Scientist: A phenylalanine sits in the middle of a helical patch on our target, a DUF1320 domain-containing protein from Lentisphaerota.

The target sequence is: MGNYLDYGTLEQRMTAVRLQALCNVEGAELTGLAAAVIERAEALVDSFAAVRYQVPMTRNELLEEWTLRIAEYELYKRGPGGAVPEKIRESYRECLDRLADLSAGKLQFSTAVSQPASARGQSLDVPGGESFFDSKSMNGY

The starting minibinder is: DEDDEDDEETEEIIEEIAEKILELLKENPGGDDRDSALRKYMRRLIIFILDEDDAAVRLLALRVLMRLLARWLRRRARRRS

Here is the predicted structure of the unmutated complex.
Amino acid sequence: MGNYLDYGTLEQRMTAVRLQALCNVEGAELTGLAAAVIERAEALVDSFAAVRYQVPMTRNELLEEWTLRIAEYELYKRGPGGAVPEKIRESYRECLDRLADLSAGKLQFSTAVSQPASARGQSLDVPGGESFFDSKSMNGY
Amino acid sequence: DEDDEDDEETEEIIEEIAEKILELLKENPGGDDRDSALRKYMRRLIIFILDEDDAAVRLLALRVLMRLLARWLRRRARRRS
Repeated sequence: MGNYLDYGTLEQRMTAVRLQALCNVEGAELTGLAAAVIERAEALVDSFAAVRYQVPMTRNELLEEWTLRIAEYELYKRGPGGAVPEKIRESYRECLDRLADLSAGKLQFSTAVSQPASARGQSLDVPGGESFFDSKSMNGY
Repeated sequence: DEDDEDDEETEEIIEEIAEKILELLKENPGGDDRDSALRKYMRRLIIFILDEDDAAVRLLALRVLMRLLARWLRRRARRRS
């Protein structure tokens, strides 16, 4: 179970047949490969967000959707021929633009713990952040 | 023609910057948990930039990387003063 995206959600959006075709594997190997793709997508989301937020952030539907779009793009890119449909590439680019807006402060999450970027006249006081870093991310399975 | 030459120069500059930041991170290990987290995220962005084919995405990610670098450098300056 990922921080922002679960394998089941990815499979539901892409279908098992498409995942198998893109990954060229089945069963437990498919699940493992998809989990690694999800982990990389979440790390990318966190890298953008870490400019202004403590990561991982409190999960929400937008973070889930961004992670899903990145994972889908990466699955197509690694698939046969490396061809990525234009719609998938456009969706990926829009996702990265929004993540860049998040990192620049043009987009904000009210439930995430902000970094000192808001310290110029007020303290950080946004609940919903976790205690700082904890390596038990798989315990809530 | 001119667009092609400018694009190659821009991509070379992006790669050079990313590689120099990676070297900087290798030369400055250690620090507290927050420093380690920032270095981790910068490393991930560097790898992402170097693997990415789309020049616009590479530039966008580089801007984010530069923001992370600025935060990391400010933290290190505070701790050394």

How do they meet?

Colleague: That phenylalanine, target F48, touches L45 on the binder's second helix and L60 and V64 on its third. The binder has its own F48, which rests against target L44 and Y92. These structures and all the outcomes are computed predictions, with no binding measurements behind them.

Scientist: What happens with R34V+F48K+A56T+R67F in the binder?

Colleague: Predicted binding is far weaker, with no reliable placement on the target. Binder F48 trades its ring for a charge beside target L44 and Y92, and R67, which lay against target V51 and A104, loses the group that hydrogen-bonded to S103. Binder R34 and A56 had little or no contact. The lysine is a plausible culprit, but no swap is isolated.

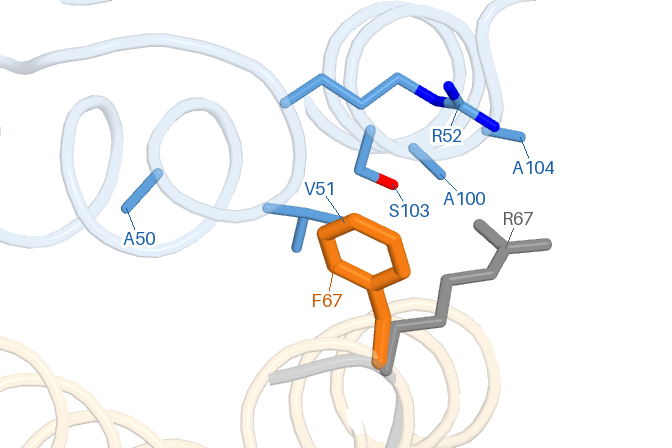
R67F laid onto the earlier pose near target V51, S103 and A104, with the old side chain gray, the new one orange and target residues blue. In every panel, a dashed line is a polar contact in that particular model; the text goes by what most predictions agree on, which may be fewer bonds.

Scientist: And Y41H+S81Q, again from the start?

Colleague: This variant is predicted to bind better and becomes the working design. On the second helix, histidine keeps the tyrosine's contacts with target D46, S47 and A50, gives up V55 and adds a hydrogen bond to S47. The binder shifts, its D53 forming a salt bridge with target K77 while its L60 and R67 lose some contacts. Position 81 stays off the target, so the histidine seems the likelier contributor.

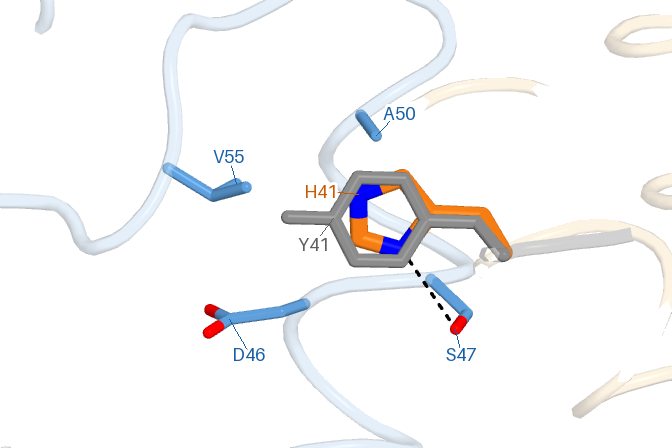
Y41H with target D46, S47, A50 and V55, the old binder laid onto the new pose.

Scientist: What does Q81Y do?

Colleague: Predicted binding stays about the same. Neither side chain at the binder's tip holds on to the target. Binder R71 loses touch with target Q115 at no evident cost, and Q81 stays.

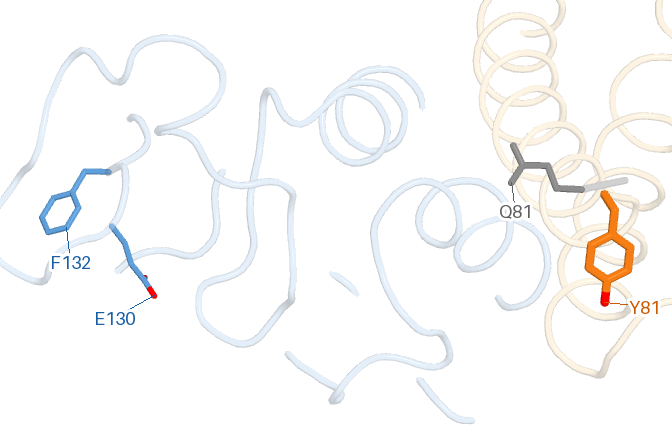
Q81Y with target E130 and F132.

Scientist: How about L69A?

Colleague: The modelled interaction is essentially unchanged, so leucine remains. Although position 69 belongs to the binder's third helix, neither residue makes a lasting target contact, which probably explains why trimming it matters little.

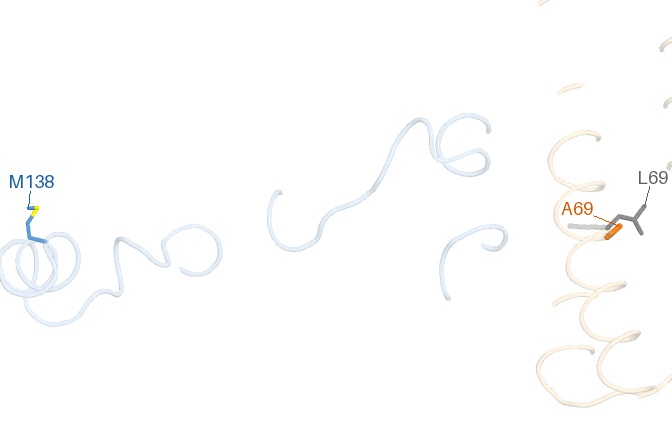
L69A with target M138.

Scientist: And R74F, further along that helix?

Colleague: It is predicted to bind about as well, and is not kept. The arginine only grazed target F132, and the phenylalanine finds no steady partner. Elsewhere, binder L60 gains contact with target F48 and A100, while other contacts lapse, including binder D53's salt bridge. These may offset each other.

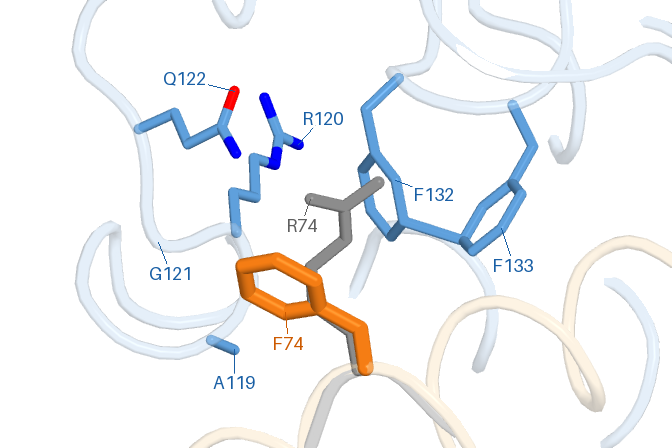
R74F with target R120, Q122, F132 and F133, the old binder laid onto the new pose.

Scientist: What comes of H41T+L45E?

Colleague: The modelled interface deteriorates sharply, leaving no dependable pose. Binder H41 had hydrogen-bonded to target S47, and L45 had covered target S47 and F48. Burying a glutamate against an aromatic ring is generally costly, though losing the histidine could matter too.

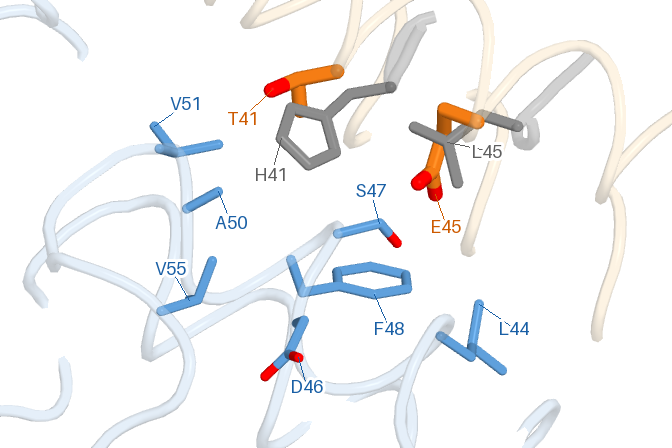
H41T+L45E with target D46, S47, F48 and A50.

Scientist: What about E27L+L60M+A61L+V64S?

Colleague: It is predicted to bind far worse. On the third helix, M60 keeps the leucine's contacts with target L96 and D97 and adds R93, while binder L61 reaches target F48 and L96. Binder S64 still touches target F48 but leaves S103, and position 27 stays out of contact. The pose shifts, and binder E52 trades its hydrogen bond to target Y92 for a salt bridge with K77. Crowding at 61 or a polar group at 64 might be responsible, but the effects cannot be separated.

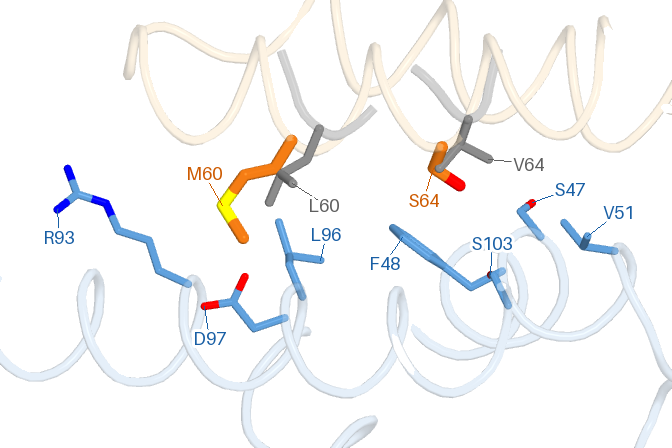
L60M+V64S with target F48, R93, L96, D97 and S103.

Scientist: And L60R alone?

Colleague: The modelled interaction gets much weaker. The leucine lay against target L96 and D97, whereas the arginine has no stable contact and the binder sits in a different pose. This single swap suggests that the surface around target L96 suits a nonpolar side chain and poorly accommodates a long, charged one, even with an aspartate nearby.

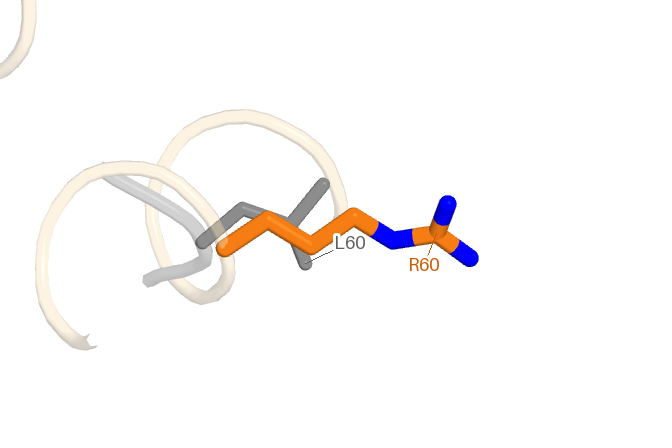
L60R, the old binder laid onto the new pose, with no target residue near enough to draw.

Scientist: What does L24H change?

Colleague: Very little in predicted binding, and it is not carried forward. Position 24 is on the binder's first helix, where neither residue engages the target. Binder R71's hydrogen bond to target Q115 disappears, again looking dispensable.

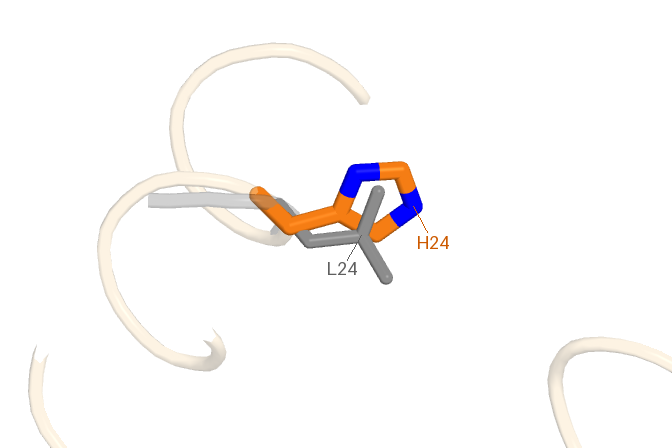
L24H, the old binder laid onto the new pose, with no target residue within drawing range.

Scientist: How does R34Y+R67H fare?

Colleague: Predicted binding is much weaker, and no convincing complex forms. Binder R34 only brushed target Q115 and P116, while R67 leaned on target V51 and A104. Histidine may lack the reach and flexibility to replace it, but the tyrosine cannot be cleared of blame.

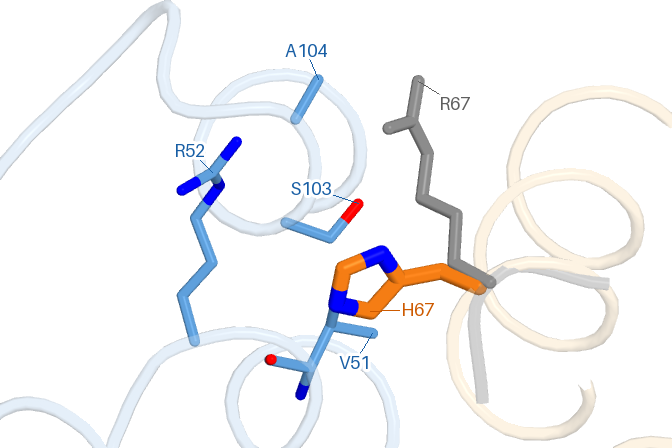
R67H laid onto the earlier pose, with target V51, R52, S103 and A104.

Scientist: And F48E+L60F+R76I+Q81E?

Colleague: This variant is predicted to bind far worse, and its position on the target is uncertain. Binder F48 had rested on target L44, and L60 on target L96 and D97, while positions 76 and 81 had no steady contact. A charge at one hydrophobic contact and a bulky ring at another could each spoil the fit.

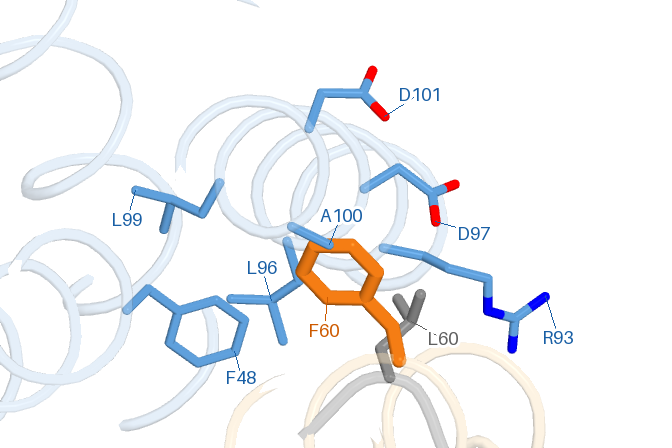
L60F laid onto the earlier pose, with target F48, L96, D97 and A100.

Scientist: What of F48I+V64K+L68N+R78K?

Colleague: The modelled interface deteriorates severely, with no trustworthy pose to inspect. In the working design, binder F48 meets target L44, V64 meets target F48 and S103, L68 covers target A50 and V51, and R78 pairs with target D125. I suspect the lysine at 64 and asparagine at 68, which put polar groups on a largely nonpolar surface, but any of these swaps could contribute.

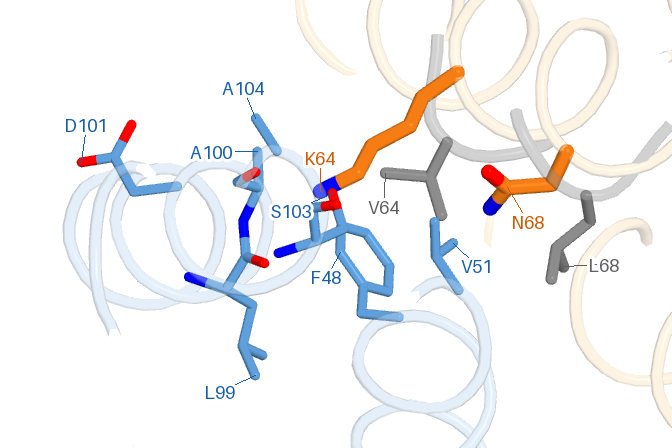
V64K+L68N laid onto the earlier pose, with target F48, V51, A100 and S103.

Scientist: What happens with A77Y?

Colleague: Predicted binding holds roughly level, and alanine stays. Near the end of the binder's third helix, even the larger tyrosine finds no lasting contact. The salt bridge from binder D53 to target K77 drops out, apparently without much consequence.

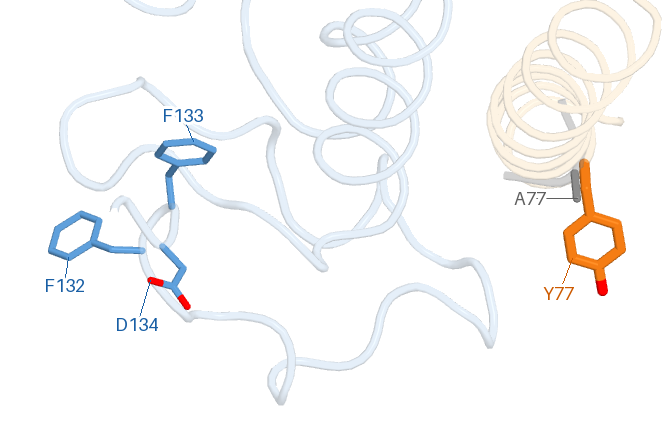
A77Y with target F132, F133 and D134.

Scientist: And R67M?

Colleague: The modelled interaction gets stronger, making this the working design. Methionine keeps the arginine's contacts with target V51 and A104 and also settles against S103. Binder L60 regains target F48 and A100, although R71 loses hydrogen bonds to target A50 and Q115. The likely lesson is that this spot suits a flexible, nonpolar chain and has no need for arginine's charge.

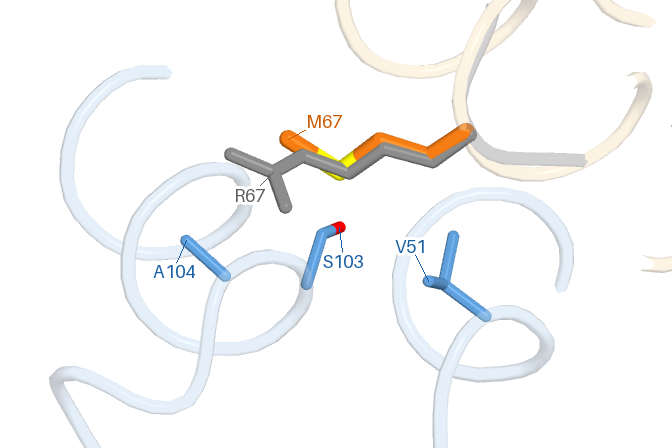
R67M with target V51, S103 and A104.

Scientist: From there, what does V64T+M67P do?

Colleague: It is predicted to bind worse. Binder T64 keeps target F48 but loses the valine's contacts with A100 and S103, and binder P67 retains only target V51. Proline is short and tends to disrupt helices, while threonine brings a hydroxyl to a greasy spot, so either could explain the decline.

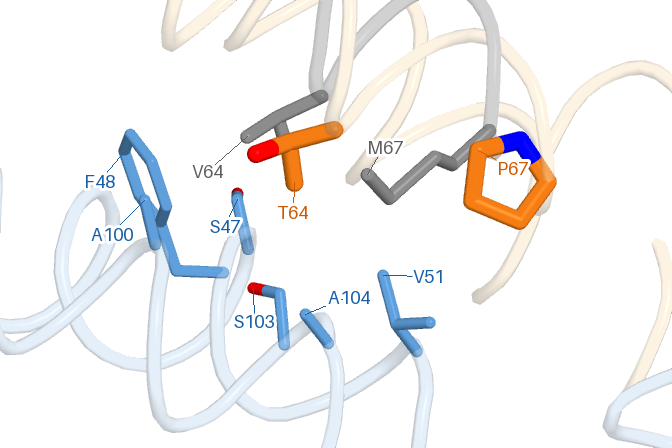
V64T+M67P with target F48, V51, A100, S103 and A104.

Scientist: How about R34E+R44T+V64A+R79A?

Colleague: The modelled interface improves, and all four swaps enter the working design. On the second helix, T44 sits against target A43 and S47, where the arginine touched A43 and hydrogen-bonded to S47. Binder A64 keeps target F48 but lets go of A100 and S103. Position 34 remains marginal and 79 makes no steady contact. Binder R71 recovers its hydrogen bond to target A50's backbone, but other contacts are lost, so the contacts do not clearly explain the gain or single out a swap.

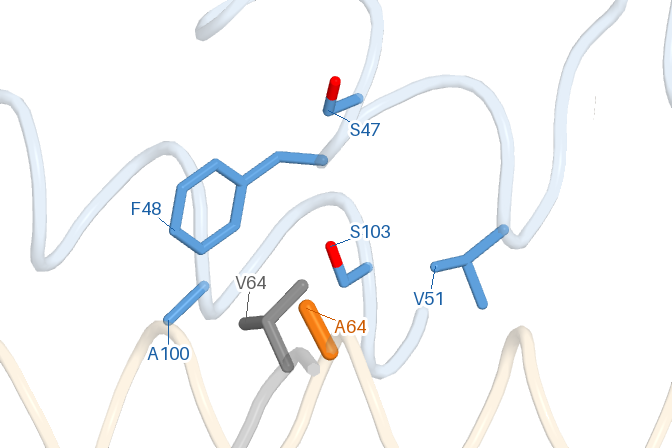
V64A with target F48, V51, A100 and S103.

Scientist: And V57W+R63F?

Colleague: Predicted binding is far weaker. Early in the third helix, tryptophan keeps the valine's contact with target L96 and adds R93, and binder F63 reaches target A104 where arginine had no partner. However, the binder's loop loses both E52's hydrogen bond to target Y92 and D54's salt bridge to target R93. The larger rings may gain their contacts by displacing these polar links.

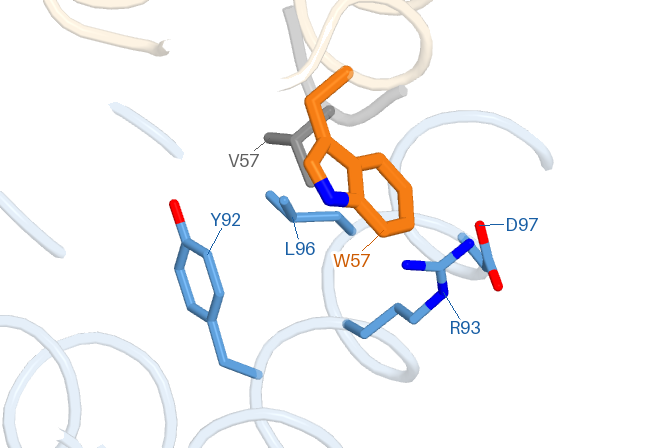
V57W with target Y92, R93, L96 and D97.

Scientist: Which design comes out best overall?

Colleague: The one carrying R34E+Y41H+R44T+V64A+R67M+R79A+S81Q. It is predicted to bind far better than the start, with a confidently modelled interface.

Its sequence is: DEDDEDDEETEEIIEEIAEKILELLKENPGGDDEDSALRKHMRTLIIFILDEDDAAVRLLALRALMMLLARWLRRRARARQ

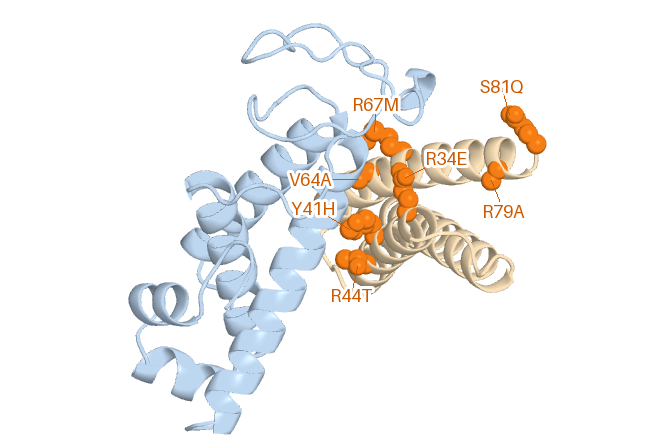
The whole final complex, with the target pale blue, the binder pale orange and side chains that differ from the start as orange spheres.

Scientist: So what does this target want from a binder?

Colleague: The predictions favor a nonpolar face across two helices. Binder L45 and A64 cover target F48, the binder's F48 meets target L44, Y92 and L96, and its V57 and L60 also rest on L96. Binder M67 and L68 cover target V51. Single swaps support leucine over arginine at 60 and methionine over arginine at 67, while a small nonpolar residue at 64 is an inference from combined swaps.

Around that face they favor polar partners: binder H41 and T44 beside target S47, E52 at target Y92, D54 at target R93, and R71 at the backbone of target A50. They disfavor variants that put charged or polar groups into the nonpolar face, proline into the third helix, or bulky rings at 57, 60, 63 or 67, though most of those swaps came in groups. Lone swaps at binder positions with little or no target contact leave predicted binding about where it was.